The target is an NAD(P)-dependent dehydrogenase of the short-chain alcohol dehydrogenase family, from Rhodococcus.

Target sequence: MLTLDGKIAVVTGALGGMGRAVCERFGAEGATVVGMDWTDEGSELFAKEMAQAGSKFEFRKVDVSSAVEVDEAAEVVAAQYGSIDVLYNNAGLMQLKPILETSNDEWDRILDVNLKSVFLMTRAFAPLMADRSGSIINLSSTGALRAWDSLSVYGAAKAGVIQFSKVAAVEFAPNIRVNVVCPGMIDTPMARGFAAGLPNPETAWETMSQQTVLQRFGQSSEVADLALWLASDQSSFVTGEEIAIDGGSILR

Starting minibinder: MAELILFLNIGSDQYMVYIFRMEDGTYNVAFANPTGYEVFKAKTPEEAIEFLKEKLKDKLPEEEYNKSINEAKEYLEKGKSAKFTYFAF

Modelled complex:
């Protein structure tokens, strides 16, 4: 039996590395996946790949920081599907900048994309979610759980996602569960590019890997597996939780 | 020690740019997208900027493209730094 068989899942940030992994995993488990991203670059190829894998997938270009675009997307999804079962708020915008170098516009942009977007999407899509088994999964970060320099605004936004999600879990019970995923160091082209820019990339990668208790980076597929469990009925008694998936990095 | 002087997240995780100033005064410019990455070793700020222009050409709305290039120029030409003390992630 496919874990998400017959379910309809909305995934934001769908064309990013972790977003693609979640779309692939949900589609492989029987979901119809509606992917959303700010840009449509690469969306046609990705949709073709999803179809070739036997998955039901469609893509919509949506700026999740725009209330107008979010509300319009919800209207289209409602007209086409009537309801949805899973909302995976994955869209985000990382920033590495010291407090003293961060502009007001950068503050606003980071909060809009990482925090306000979760509010906008939740408000627009929660009314469309199945009465008995809706699941909202919001992407935060270990940056919300531990202090890292140059992550002040990003960390604040991601910590806000955690608290917003706990309130949403209470408000939408018993029909909709709301949970948060907090990834740590995940092996993505972004992480690989960072290491590759350093003088000794292989040593840099090993040094970063040692920051986790498990002594490696996590894989996007591992984050997708957690998202799948939270989306599925197998986690039916889990709501209001934030779950670090970081190989233990925040413990060190 | 190499110093991260600029990080750009462009297009909501569509493109990520890291610019490192190396101890010998050169620059490593790492460019990543959802499927891969590449690093360009620039001898001058101008070479780093030309690489960014080439990689981002026709990839972004004109306003975002210009903002990204102008920010890179500011950091490269003015010697600003985003200095990290917890660099080993």

All structures and binding effects described here are computed predictions, not measurements.

What does P34F/V39H, written from here on in the form P34→F/V39→H, do to the starting binder, our first working design? Its loop residue P34 rests on target R20, and V39, in strand 4, on target A196 and G197.

Prediction: Binding is much weaker, and the variant is dropped. F34 still meets target R20, but H39 loses G197. A larger, polar ring may fit poorly against these small helix residues, though either mutation could be responsible.

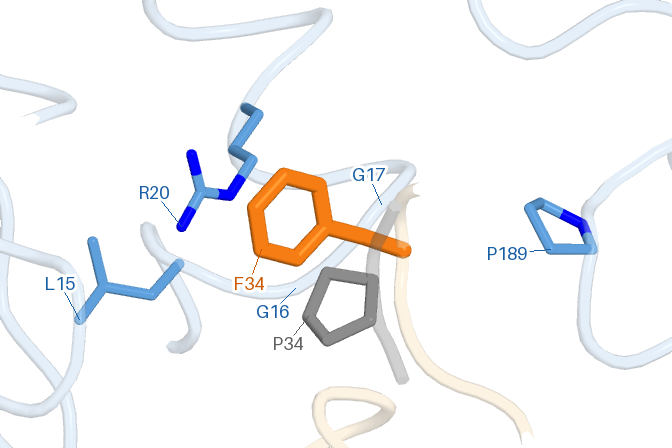
P34→F near target L15, G16, G17, R20 and P189, with the old side chain gray, the new one orange and target residues blue. Dashes in these pictures mark polar contacts in a single prediction; only those that persist from model to model count as bonds in the text.

How does T35→I/E64→A compare? The binder's loop residue T35 grazes target P189, and E64, in helix 2, grazes target W38.

Prediction: Binding is essentially unchanged, so the working design stays. I35 only brushes target R20 and P189, and A64 has no lasting contact. Both positions seem peripheral.

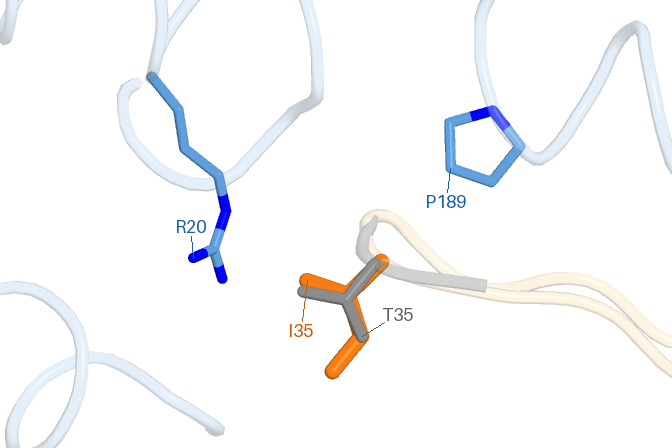
T35→I beside target R20 and P189.

What about two polar loop mutations, S12→N/T35→D? Binder S12 lightly touches several target residues, including W38 and L93, while T35 skims target P189.

Prediction: There is little difference in binding, and neither mutation is kept. N12 packs against target W38 and hydrogen-bonds to R109, while D35 forms a salt bridge with target R20. Such polar pairs may only repay the cost of shedding water.

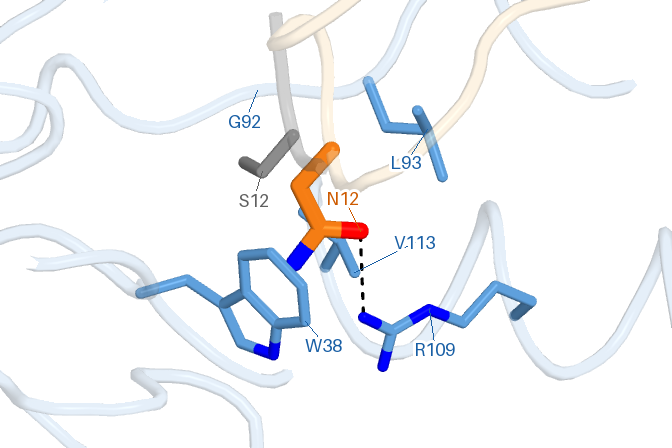
S12→N among target W38, G92, L93, R109 and V113.

What happens at the binder's tail with T85→S/F89→Q? T85 hydrogen-bonds to target D149 through both backbone and side chain, and F89 lies against target F194.

Prediction: Binding holds about level, and the working design stands. S85 retains only the backbone bond, and Q89 leaves target F194 to skim T207 and Q211. Neither lost contact appears essential here.

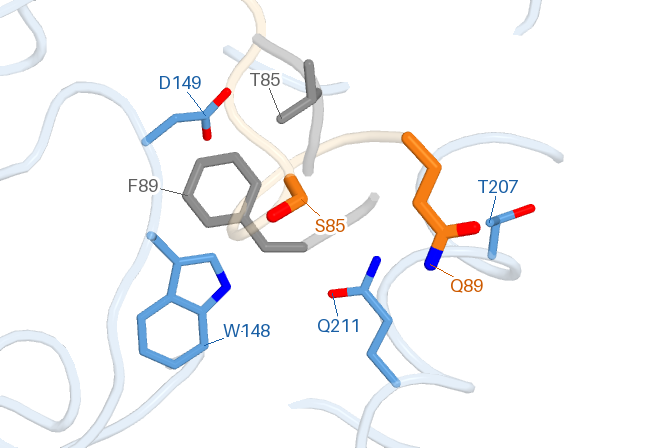
T85→S/F89→Q near target W148, D149, T207 and Q211, with the old binder laid onto the new pose.

Where does N28→V/P34→S take us? Binder N28, in strand 3, packs against target G197 and hydrogen-bonds to its backbone, while P34 sits on target R20.

Prediction: The variant binds more weakly and is set aside. V28 still touches target G197, but its side chain cannot hydrogen-bond. S34 bonds to the backbone of target L15 and packs on G16. Binder M22 and V39 lose target P199 and G197, respectively, suggesting a looser hold on that stretch.

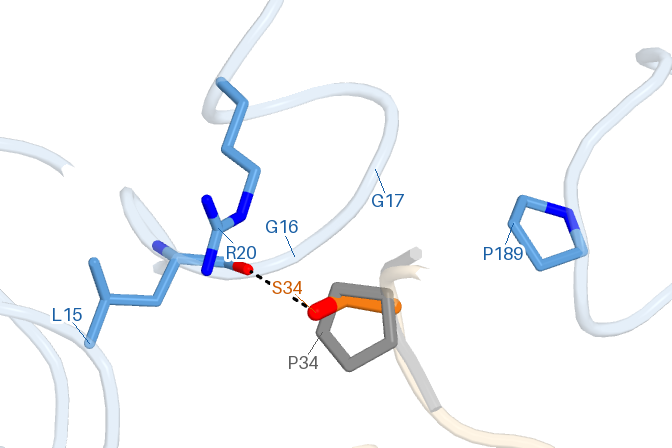
P34→S near target L15, G16, G17, R20 and P189.

How does the binder take G11→A/A32→W? Its loop residue G11 just reaches target W38, and A32, in strand 3, just reaches target P189 and M190.

Prediction: Binding weakens, so both mutations are discarded. A11 packs against target W38 and W32 against target P189, but the pose shifts and binder K59 loses its salt bridge to target E41. The added bulk may push the binder out of place.

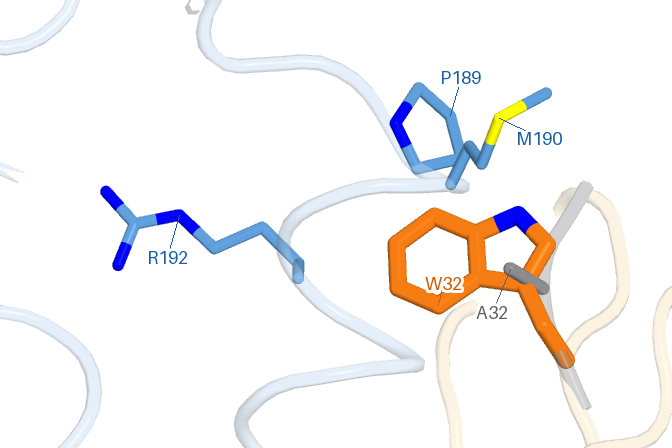
A32→W beside target P189, M190 and R192.

What follows from Y18→A/A88→P? Binder Y18, in strand 2, hydrogen-bonds to the backbone of target M190 and packs on G193 and F194. A88, in the tail, has no consistent contact.

Prediction: Binding is stronger, and this becomes the working design. A18 still touches target F194, and P88 packs against target L96 and F194. Binder L4 and F7 also reach target F194, and binder M16 reaches target G193. Removing the tyrosine may let its neighbors close in, while proline may stiffen the tail; the two effects cannot be separated.

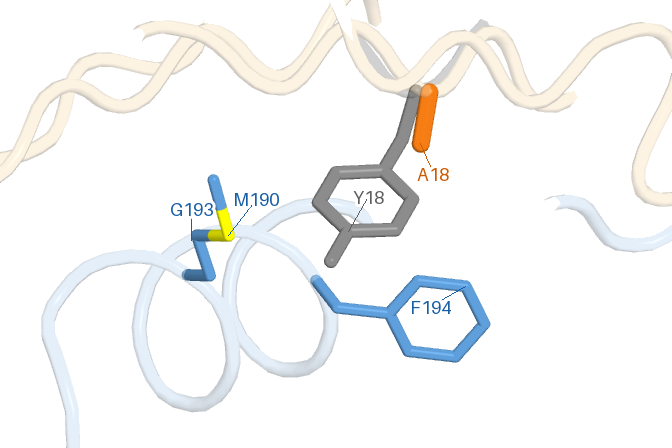
Y18→A facing target M190, G193 and F194.

What does D13→Q/A30→Y do on this background? The binder's loop residue D13 packs against target M190, while A30, in strand 3, grazes target G193 and G197.

Prediction: The result is far weaker binding, and the variant is abandoned. Q13 packs on target G92 and L93, bonding to the G92 backbone. Y30 takes up the contacts Y18 once made, and binder M16 loses target G193 and F194. Refilling that space with a ring plausibly crowds the interface, though Q13 may contribute.

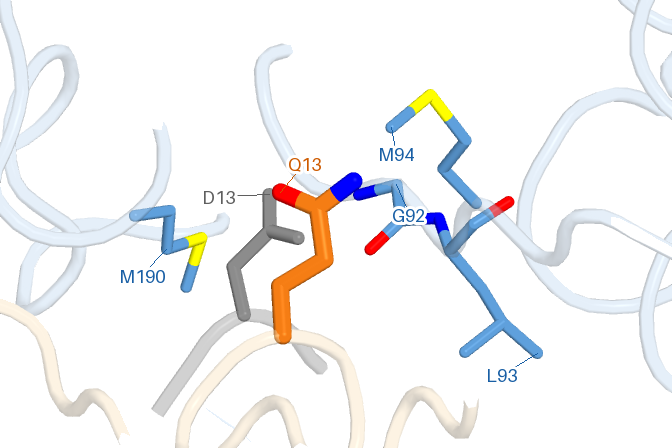
D13→Q near target G92, L93, M94 and M190.

How does F20→Y/Y37→I fare? Binder F20, in strand 2, covers target F194, G197 and L198, and Y37, in strand 4, covers target R192, G193 and A196.

Prediction: Binding comes out weaker, leaving the working design in place. Y20 trades packing on target F194 for a hydrogen bond to its backbone, and I37 no longer reaches target A196. Reduced coverage of this helix may be the cost.

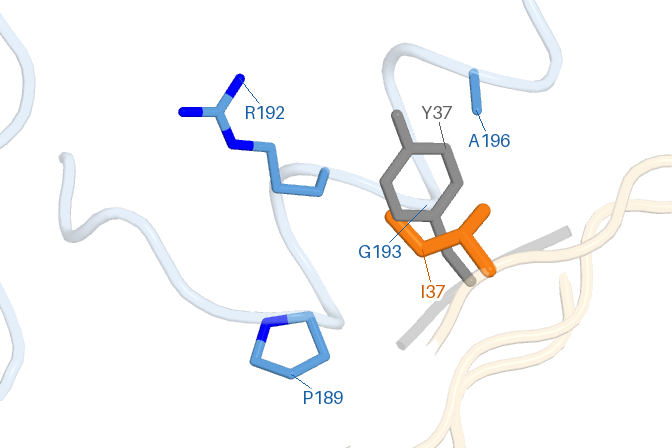
Y37→I against target P189, R192, G193 and A196.

And what of the pairing G11→V/Y37→I? In the working design, the backbone of G11 hydrogen-bonds to target W38, and Y37 spans target R192, G193 and A196.

Prediction: This variant is a weaker binder and is not retained. V11 loses the hydrogen bond and only grazes target L93, while I37 again misses target A196. Both I37 variants do worse, which hints that tyrosine's reach matters. Both replacements of G11 also accompany losses, so that loop may need glycine's compactness.

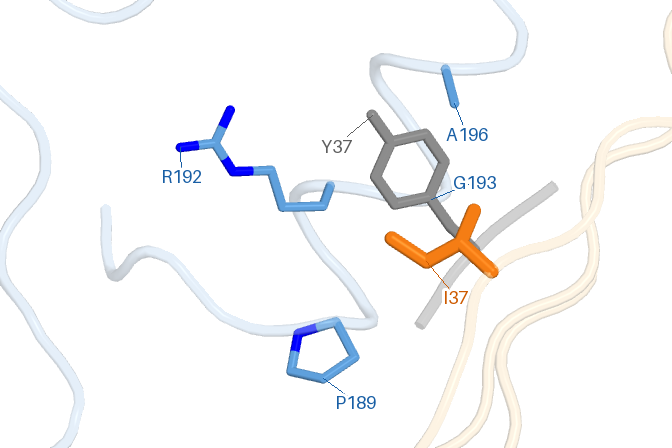
Y37→I beside target P189, R192, G193 and A196.

What comes of N9→P/A18→L? Binder N9, in strand 1, packs against target L93, and A18 against target F194.

Prediction: Weaker binding results, and the working design is unchanged. P9 touches target L93 and M94, and L18 still meets target F194. However, the contacts that binder L4, F7 and M16 gained with Y18→A/A88→P disappear. That fits a need for space at position 18, although proline could also distort strand 1.

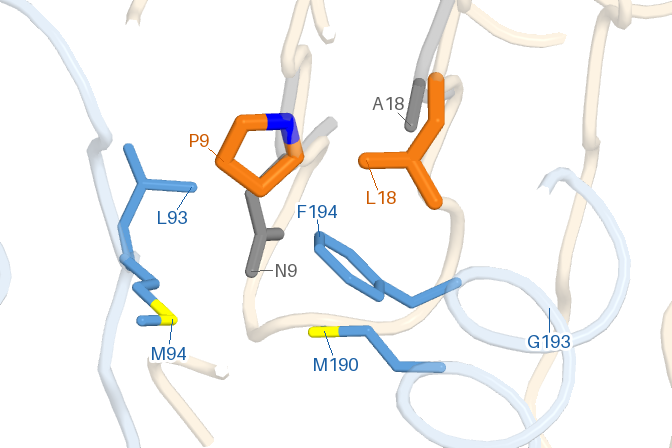
N9→P/A18→L near target L93, M94, M190, G193 and F194.

What would you expect from N9→M/F20→A? Binder N9 lies on target L93, and F20 on target F194, G197 and L198.

Prediction: Binding stays about the same, and the variant is not adopted. M9 packs on target M94, while A20 only brushes target G197. New contacts from binder D13, Q14 and T85 may compensate, but the ring at position 20 is apparently dispensable in this combination.

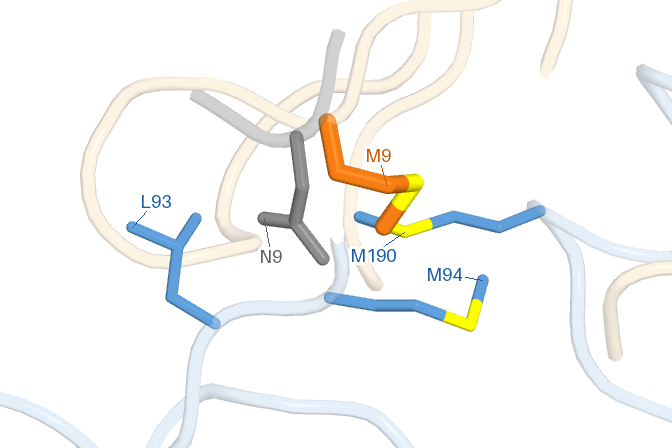
N9→M near target L93, M94 and M190.

How does F7→W/F20→M change things? Binder F7, in strand 1, nestles against target M94, Q95, L96 and F194, and F20 against target F194, G197 and L198.

Prediction: Binding becomes weaker, so the phenylalanines stay. W7 exchanges target Q95 for M190, M20 keeps the old partners, and binder N9 loses target L93. Since position 20 can tolerate even alanine, the bulkier tryptophan is the likelier cause, though it is never tested alone.

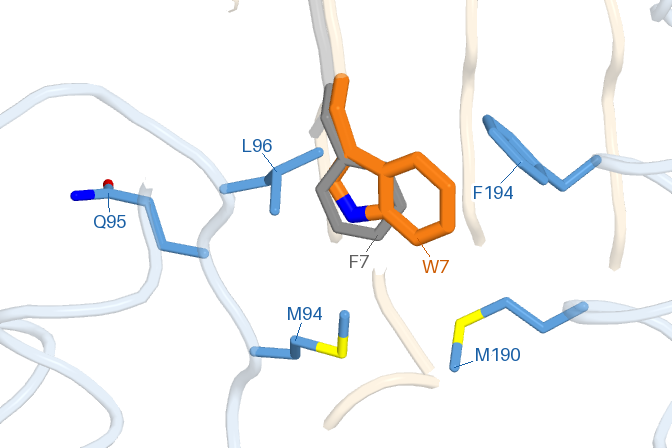
F7→W among target M94, Q95, L96, M190 and F194.

What is the effect of A82→I/F84→Y in the binder's tail? A82 lightly touches target P98 and S150, and F84 packs against target F194.

Prediction: The pair gives stronger binding and joins the working design. I82 packs on target L96 and P98, and Y84 reaches target L198 as well as F194. Binder N9 and S12 gain backbone hydrogen bonds, although some packing is lost elsewhere. The larger tail residues probably cover nonpolar surface more fully.

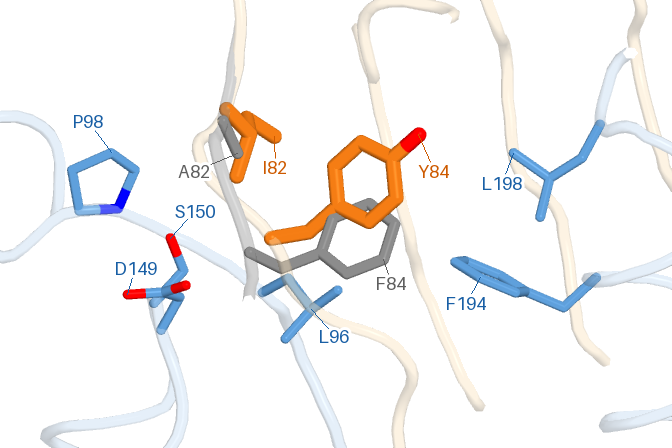
A82→I/F84→Y near target L96, P98, D149, S150, F194 and L198.

Where does D13→G/T85→S lead? Binder D13 now only skims a few target residues, including G17 and M190, and T85 skims target W148 and D149.

Prediction: Binding strengthens, and both mutations carry forward. G13 makes only faint contacts, while S85 hydrogen-bonds to target D149. Binder L4 regains target F194 and binder N9 regains target L93, though the recently gained backbone bonds go. T85→S brought no gain in its earlier pairing, so removing a poorly paired charge or freeing the loop at position 13 may matter, but the background differs too.

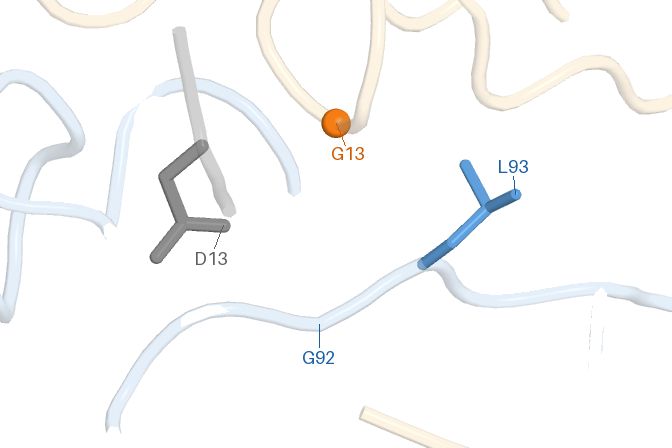
D13→G beside target G92 and L93, with the old binder laid onto the new pose.

What does N9→F/F89→Q bring? Binder N9 packs on target L93 and M94 and hydrogen-bonds to the M94 backbone, while F89 now lies against target M94 and M190.

Prediction: Binding is weaker, and the variant is dropped. F9 packs on target M94 and M190 but loses the hydrogen bond. Q89 bonds to target Y154, G184, I186 and T188, which may not offset leaving the methionines. F89→Q was tolerated in an earlier pairing, so either F9 or the tail's changed surroundings could explain the loss.

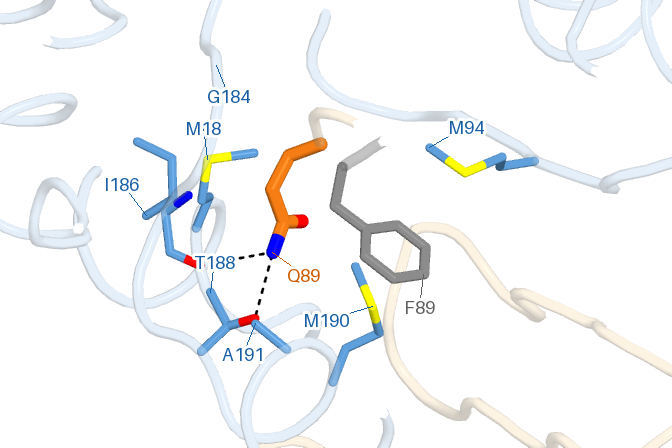
F89→Q near target M18, M94, G184, I186, T188, M190 and A191.

The best design overall carries D13→G/Y18→A/A82→I/F84→Y/T85→S/A88→P. Its modelled interface is confident, and its predicted binding is much stronger than at the start.

Final sequence: MAELILFLNIGSGQYMVAIFRMEDGTYNVAFANPTGYEVFKAKTPEEAIEFLKEKLKDKLPEEEYNKSINEAKEYLEKGKSIKYSYFPF

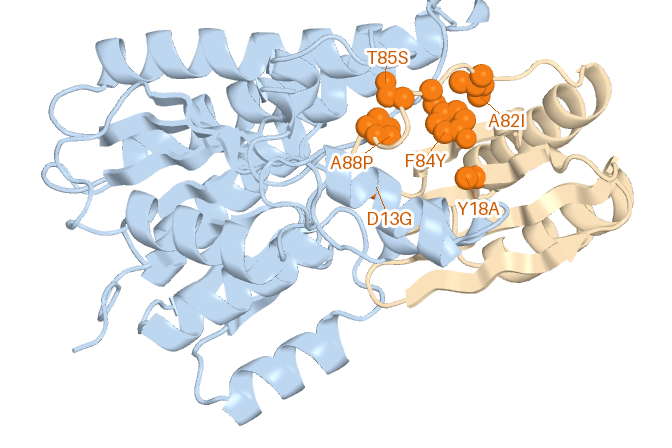
The whole final complex, with the target pale blue, the binder pale orange and side chains that differ from the start as orange spheres.

What, then, does this target want? The predictions favor nonpolar packing around target F194, supplied by binder L4, F7, M16, F20 and Y84, with a small residue at binder position 18. They favor binder Y37 and V39 along the same target helix, and N28 bonding to the backbone of target G197. On the target's L93–P98 loop, they favor binder F7, I82, P88 and F89 for packing and N9 for a hydrogen bond, though positions 9, 20 and 89 each tolerate change in some combination. Binder S85 offers a hydroxyl to target D149, and glycine suits binder positions 11 and 13.

Because the mutations come in pairs, these individual preferences remain inferences. The predictions argue against bulky side chains at binder positions 18, 30 and 32, against enlarging F7 or shortening Y37, and against adding polar contacts at the expense of a close nonpolar fit.